# Side-chain swaps in a minibinder against a Halomicrobium aspartyl protease

Our target was an aspartyl protease from Halomicrobium, possibly a single domain of it.

Target sequence: MADTADDRTVIGRYERVEVTGTTGQQRVTAKIDTGSDRSTIDESVLSAIGETGTVGDVTTRSGSEAETREIVCVCVDLLDVSDGARVVEVDVSDRSAYTGEMLVGADLLAELELLVDVTDDQTTD

Starting binder: SLEEEIERLGKEKEKVNAEIDKIRKVEKKKIKKIEKKIEKEGEEEKKKLEKYKKEVKKEYREILKPYADELASLIYKLSKVLKALQ

Backbone model:
Amino acid sequence: MADTADDRTVIGRYERVEVTGTTGQQRVTAKIDTGSDRSTIDESVLSAIGETGTVGDVTTRSGSEAETREIVCVCVDLLDVSDGARVVEVDVSDRSAYTGEMLVGADLLAELELLVDVTDDQTTD
Amino acid sequence: SLEEEIERLGKEKEKVNAEIDKIRKVEKKKIKKIEKKIEKEGEEEKKKLEKYKKEVKKEYREILKPYADELASLIYKLSKVLKALQ
């Protein structure tokens, strides 16, 4: 275990990101969630940046209810991370009841080799 | 010019999106047929059909993968061009 964490960038529980689609870019607050495999954007973010092509969908069931989410490609740039831009497949859902217009999951954290400091939960200070 | 590159990338994105749409249309027809069978079946066959539906969706994700990768490359190039205009 002697030579791991020193090579990776540490981020907080909330980060400012820039999301790029087919017609625009939007800066949003992302909640960082190591427990989610796939990143998610709010429906309003997709509308603002332009649809990028639906490349699939995923359906989850909870009891008798099912939710289907479209999967789209977007470019996500974590603004405080050097060379933090990556293109990712994200699902799309209504996040109006949640903090953060985007959820950054394990897919993007692994791609950028990021560590999360859970005690850092401020977006500005 | 950067404007010519934005237009070129836009046209290439439209072509890739069109291919994705054709593939998704075929996938959706197949999924709809499975869903109609699920509505008519008893519990044990319903579980088999739900598993088959998940397998079909996984198959189409793999078919779509090279197109998603091409779309991803185009979006990344666009983000670089937009930043260069600043």
């Amino acid at each position: 275990m002697a030579d791991t964490a020193d090579d990776r960038t540490v981020i907080g529980r909330y980060e400012r990101v820039e999301v790029t689609g087919t017609t625009g870019q939007q800066r949003v607050t992302a909640k960082i969630d190591t427990g989610s495999d796939r990143s998610t954007i709010d429906e309003s973010v997709l509308s603002a940046i332009g649809e990028t092509g639906t490349v699939g969908d995923v359906t989850t069931r909870s009891g008798s209810e099912a939710e289907t989410r479209e999967i789209v490609c977007v470019c996500v740039d974590l603004l405080d991370v050097s060379d933090g831009a990556r293109v990712v497949e994200v699902d799309v859902s209504d996040r109006s009841a949640y903090t953060g217009e985007m959820l950054v999951g394990a897919d993007l954290l692994a791609e950028l080799e990021l560590l999360v400091d859970v005690t850092d939960d401020q977006t500005t200070d | 010019s950067l404007e010519e590159e934005i237009e070129r990338l836009g046209k290439e994105k439209e072509k890739v999106n069109a291919e994705i749409d054709k593939i998704r249309k075929v996938e959706k027809k197949k999924i709809k047929k499975i869903e109609k069978k699920i509505e008519k079946e008893g519990e044990e066959e319903k579980k088999k059909l739900e598993k088959y539906k998940k397998e079909v969706k996984k198959e189409y994700r793999e078919i779509l993968k090279p197109y998603a990768d091409e779309l991803a490359s185009l979006i990344y190039k666009l983000s670089k061009v937009l930043k260069a205009l600043q």

Every structure and binding effect here was predicted by computation, and none was measured.

## R61K + A72L

The R61K + A72L design was predicted to bind less tightly than its parent, the starting binder. In the binder's second helix, we kept a positive charge at 61 and enlarged a nonpolar side chain at 72. Neither binder could be placed reliably on the target, so we had no contacts to explain the difference. We kept the parent.

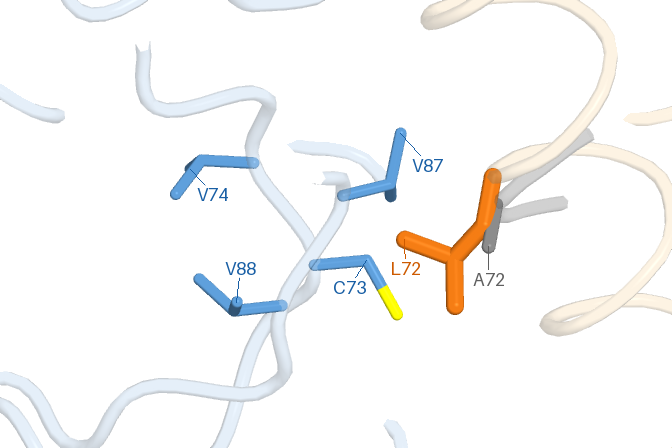
A72L near target C73, V74, V87 and V88, with the old side chain gray, the new one orange and target residues blue. Only one of the repeated predictions is pictured each time, with dashes for its possible hydrogen bonds; the description keeps to bonds found in a majority of the models.

## A72R + I75K

A72R + I75K disfavored binding in the prediction. Two nonpolar positions on the second helix became long and positively charged. The binder's placement remained uncertain, leaving the reason open, and the parent stayed.

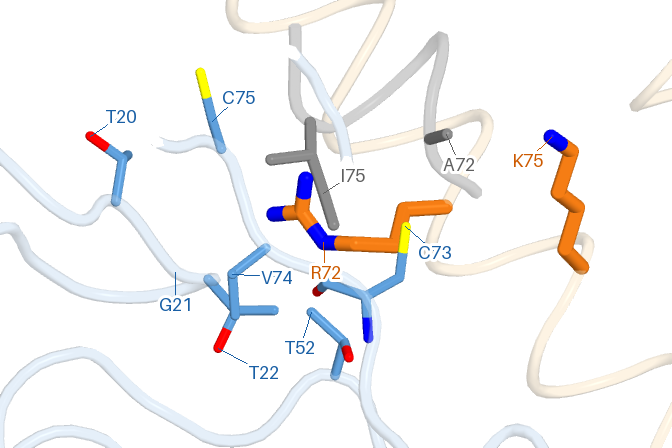
A72R + I75K near target T22, T52, C73, V74 and C75.

## R24F + L64Q + K83R

As for R24F + L64Q + K83R, the binder was expected to bind worse. The first helix traded a charge for an aromatic ring, while the second took a polar glutamine and a different basic residue. With no dependable model of the complex, we could not single out a swap, and all were dropped.

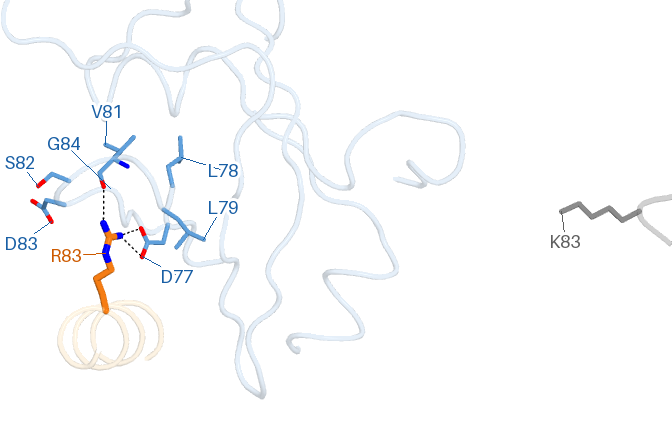
K83R near target D77, L78 and L79, with the old binder laid onto the new pose.

## L64I + I75V + L78N

With L64I + I75V + L78N in place, the binder was predicted to hold the target more loosely. These swaps reshaped, shortened or made polar the greasy side chains of the second helix. Again no trustworthy pose emerged, so we stayed with the parent.

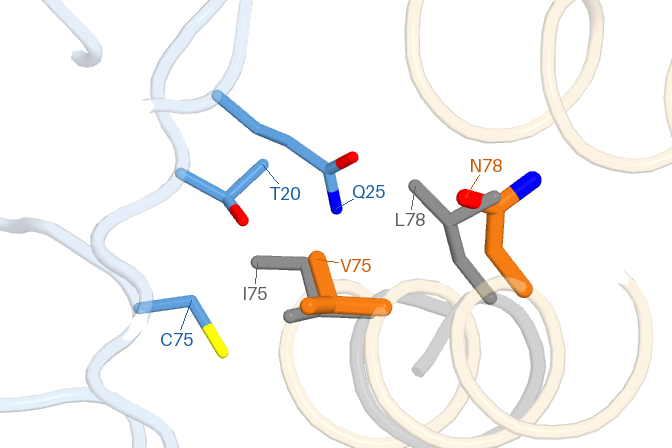
I75V + L78N near target T20, Q25 and C75, with the old binder laid onto the new pose.

## I20Y + L64Y

With I20Y + L64Y, predicted affinity decreased. Each helix received a bulky tyrosine in place of an aliphatic residue, but where the binder sat was still unresolved. We left both swaps behind.

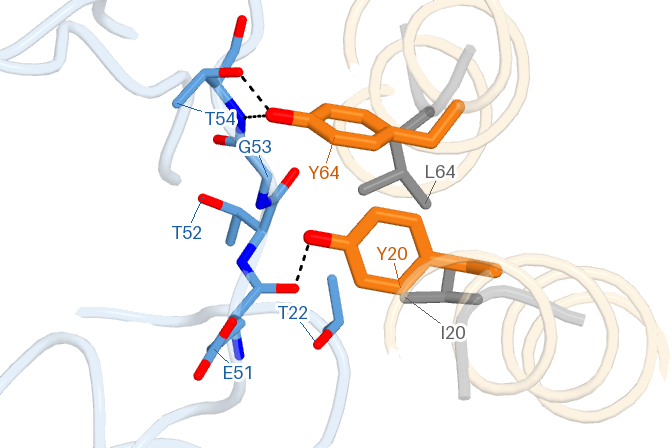
I20Y + L64Y near target T22, T52, G53 and T54, with the old binder laid onto the new pose.

## K13I + N17D + A68K

The K13I + N17D + A68K change greatly helped predicted binding. Now we had a credible complex to look at. On the binder's first helix, I13 lay against target T22, while D17 touched target T52 and hydrogen-bonded to the backbone of G53. On the second helix, K68 rested on target V55 and formed a salt bridge with E89.

The chemistry made sense: isoleucine can cover a threonine's methyl group, and lysine offers a nonpolar stem for valine with a charged tip for glutamate. Because the swaps arrived together, none earned the credit alone. This design became the parent.

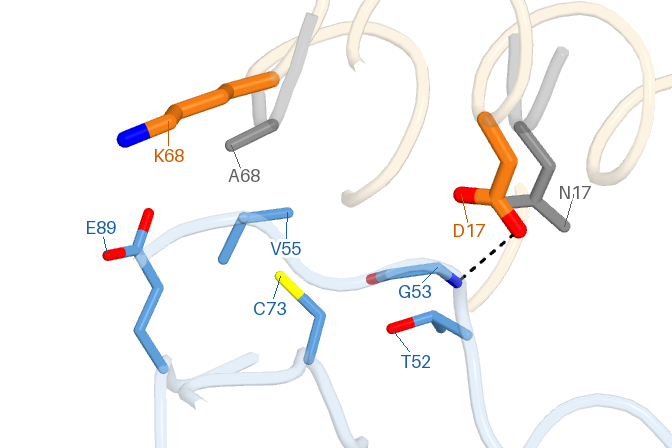
N17D + A68K with target T52, G53, V55, C73 and E89.

## R24T + L82A

The R24T + L82A design was predicted to bind far less tightly than the parent. Binder R24 had stretched along target T54, V55 and G56, hydrogen-bonding to the T54 backbone and pairing with D57. Binder L82 had covered target G24 and Q25. The shorter replacements presumably lacked that reach, and the pose became unreliable. We kept the parent.

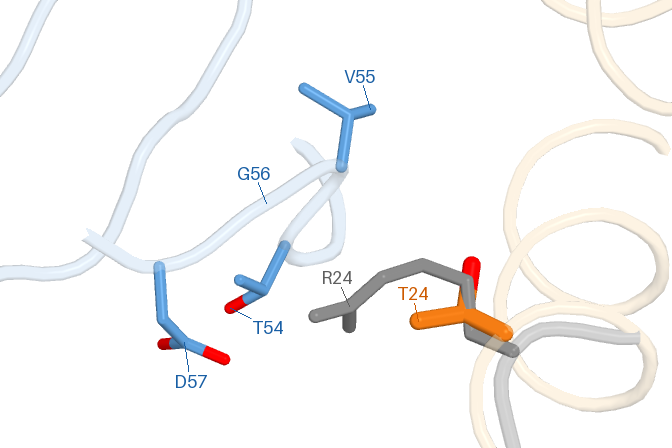
R24T beside target T54, V55, G56 and D57, with the variant laid onto the earlier pose.

## L71G + S79A + Q86H

L71G + S79A + Q86H strongly disfavored modelled binding. In the parent, L71 met target T52 and C73, S79 nestled against T20 and C75 with a backbone hydrogen bond to Q25, and the terminal Q86 hydrogen-bonded to target E18 and Q25. The variant had no convincing placement. Glycine removed a packing side chain and tends to destabilize helices, but any of the swaps could have contributed. None was carried forward.

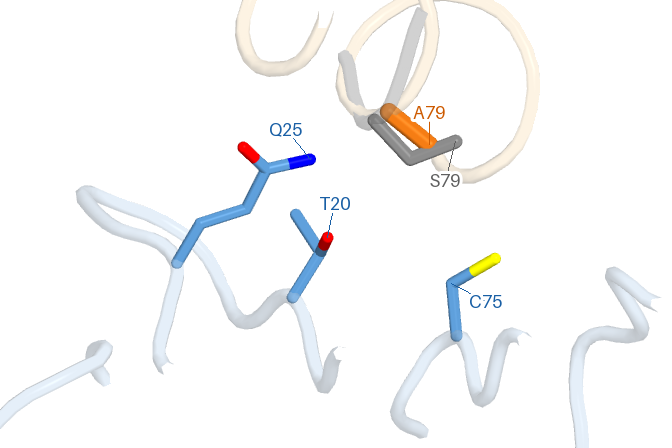
S79A beside target T20, Q25 and C75, with the variant laid onto the earlier pose.

## I13L + K68R + K83L

As for I13L + K68R + K83L, the computed binding ended up much worse. Binder L13 still touched target T22. R68 gained a hydrogen bond to the target's V55 backbone but lacked the salt bridge to E89. Binder K83 had bridged to target E18 and D77, despite the like charge of nearby R27, whereas L83 only grazed E18 and Q25.

Elsewhere, binder I75 gained contact with target V74, and binder R24 lost its bond to T54. The missing charge pairs seemed the likeliest cost, and the parent stayed.

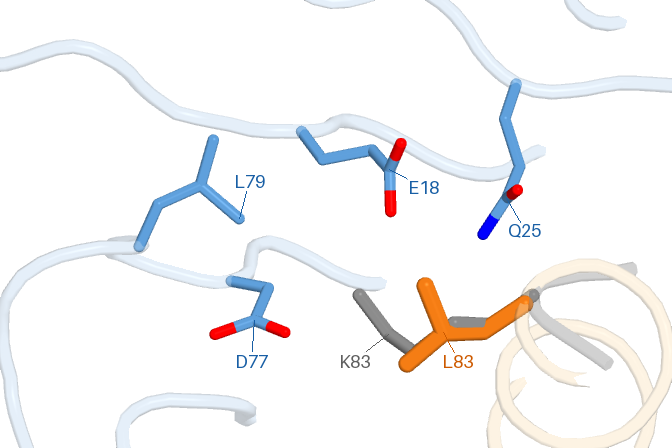
K83L with target E18, Q25, D77 and L79.

## L71A + A72E

Once it carried L71A + A72E, the binder was predicted to bind far more loosely and could no longer be placed with confidence. We had trimmed the leucine that met target T52 and C73, and put a charge where alanine touched target V87. Both plausibly spoiled a largely nonpolar contact, so we kept the parent.

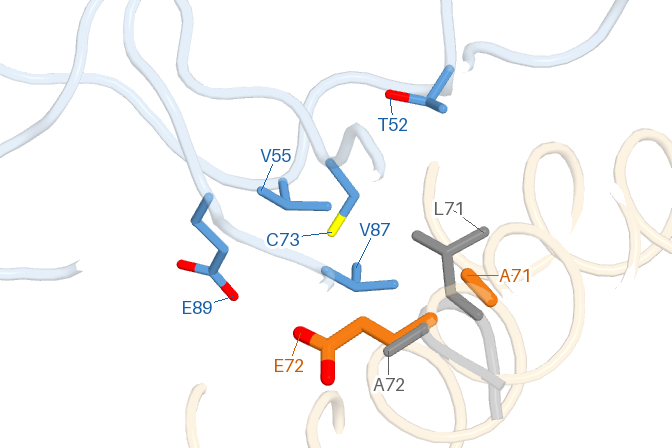
L71A + A72E near target T52, V55, C73, V87 and E89.

## A72G + L78E + S79W

With A72G + L78E + S79W, predicted affinity fell sharply. Binder G72 and E78 only brushed target V87 and T22, which their predecessors had pressed against. W79 spread over target T20 and T23 through Q25, without serine's C75 contact or the backbone hydrogen bond.

The whole binder shifted, perhaps to accommodate tryptophan. Its R24 found target E89, but both R24 and D17 lost their bonds to the target backbone. We discarded this design.

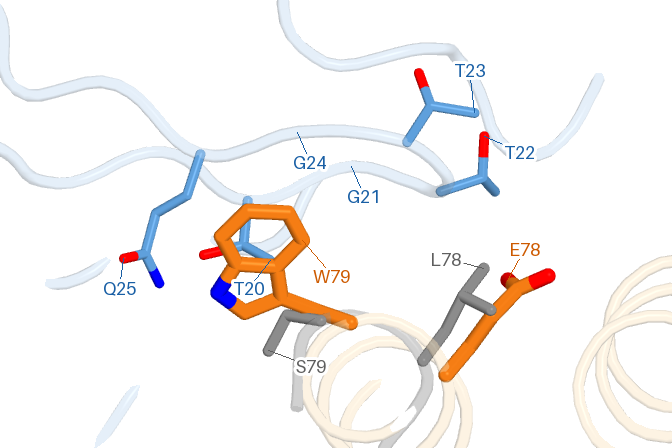
L78E + S79W with target T20 through Q25, with the old binder laid onto the new pose.

## S1N + D21E + R61K

The S1N + D21E + R61K change helped predicted binding. None of these positions, at the amino terminus and on the two helices, touched the target consistently before or after. Binder R24 even lost its hydrogen bond to the target's T54 backbone. The contacts did not explain the gain, but this became our parent.

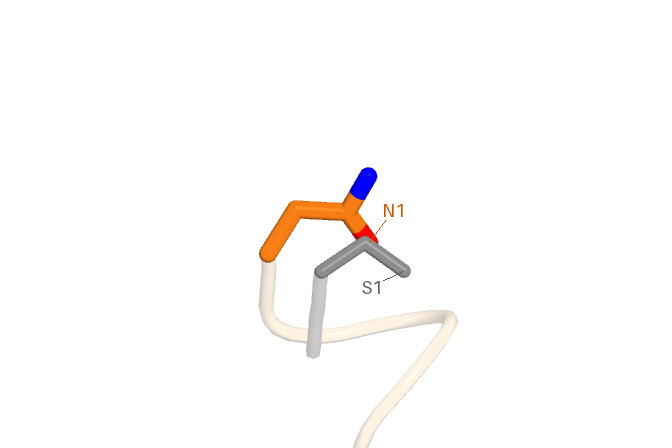
S1N, with no target residue close enough to be drawn.

## R24V + L71S + L82F

The R24V + L71S + L82F complex was predicted to be much weaker than the parent's. Binder F82 added contact with target T20 and T23. However, V24 gave up arginine's hold on target V55, G56 and D57, S71 fell away from C73, and binder I20 lost V55. Those losses apparently outweighed anything the ring offered, and the parent stayed.

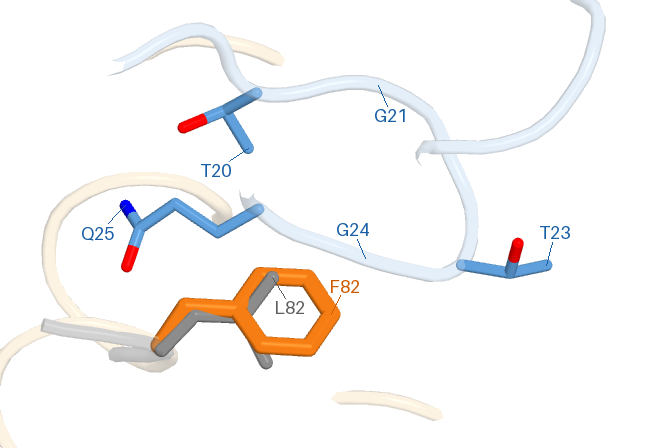
L82F with target T20, G21, T23, G24 and Q25.

## L2N + I23V + R24K

L2N + I23V + R24K disfavored binding in the model. Binder positions 2 and 23 made no lasting target contact either way. K24 kept the charge and touched target V55, but lost G56 and the D57 salt bridge, although binder Q86 gained a hydrogen bond to target R27. This suggested that arginine's reach mattered as well as its charge. We kept the parent.

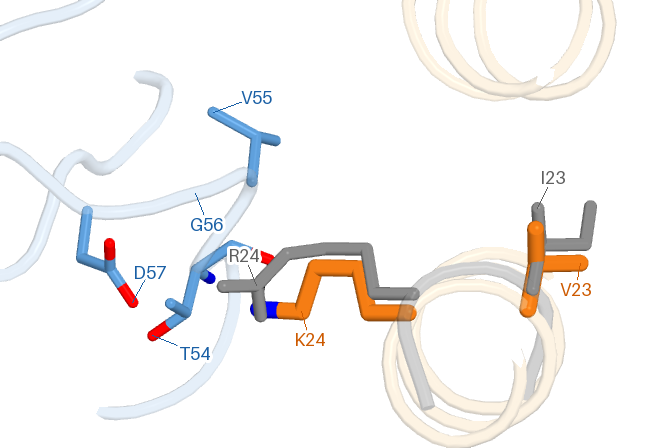
I23V + R24K near target T54, V55, G56 and D57.

## D17Y + V26E

As for D17Y + V26E, the binder was expected to bind better. Binder D17 had hydrogen-bonded to the target's G53 backbone. Y17 instead lay across target T22 and T52 through V55, and hydrogen-bonded to the C73 backbone. Tyrosine suited this spot, offering a broad ring with a polar tip.

Binder E14 also gained contact with target T52, and binder R24 hydrogen-bonded to T54. Position 26 stayed out of steady contact, so tyrosine was the likelier cause, though it was not tested alone. This became the parent.

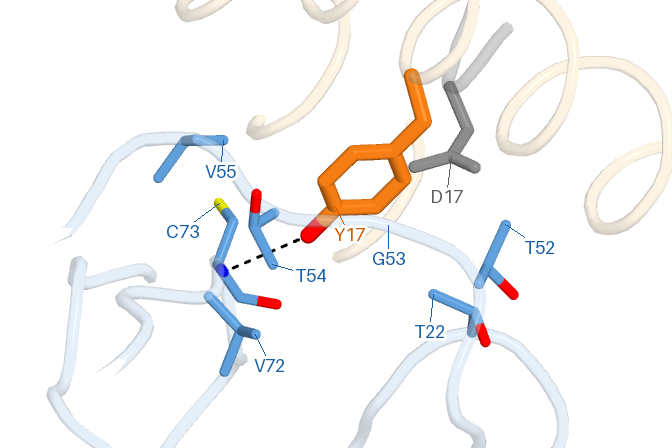
D17Y with target T22, T52 through V55, V72 and C73.

## Y17E + I75R + K83D

With Y17E + I75R + K83D in place, the binder was predicted to bind far more loosely, and its pose became uncertain. We had removed the tyrosine ring, put a charge where I75 lay along target C73, V74 and C75, and reversed the charge facing target E18 and D77. Lost packing and repulsion were both plausible causes. We kept the parent.

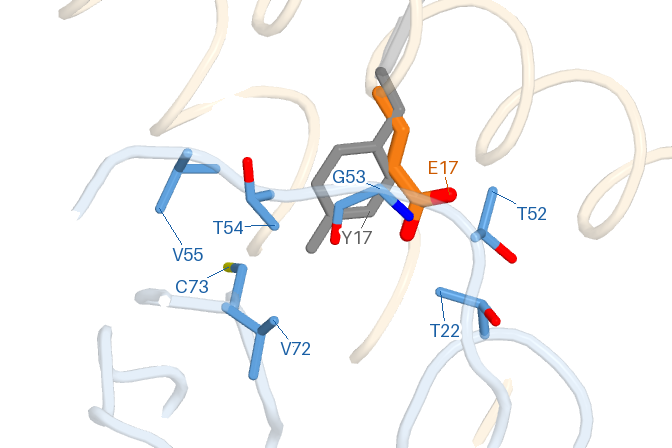
Y17E beside target T22, T52 through V55 and C73, with the variant laid onto the earlier pose.

## What the target favored

The best design carried S1N + K13I + N17Y + D21E + V26E + R61K + A68K. It was predicted to bind far better than the start, with a confidently modelled interface.

Final binder: NLEEEIERLGKEIEKVYAEIEKIRKEEKKKIKKIEKKIEKEGEEEKKKLEKYKKEVKKEYKEILKPYKDELASLIYKLSKVLKALQ

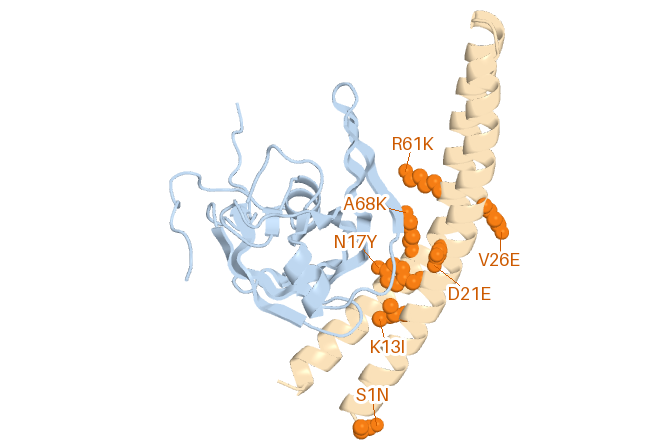
The final complex, with the target pale blue, the binder pale orange and side chains that differ from the start as orange spheres.

Because swaps always came in groups, our lessons for individual positions were inferences. On the binder's first helix, the predictions favored isoleucines at 13 and 20 against target T22 and V55, tyrosine at 17 across the T52 to V55 stretch, and arginine at 24 reaching D57, joined by K28.

On the second helix, they favored nonpolar L71, I75, L78 and L82 over the target's C73 to C75 strand and T20 to Q25 region, with small residues at 72 and 79 and Y76 against target V87. Binder K68 paired with target E89, and binder K83 with E18 and D77, while the terminal Q86 hydrogen-bonded to target E18 and Q25.

The predictions argued against shortening R24 or L71, putting charges into the nonpolar contact, crowding position 79, or giving up the positive charges that faced the target's acidic residues.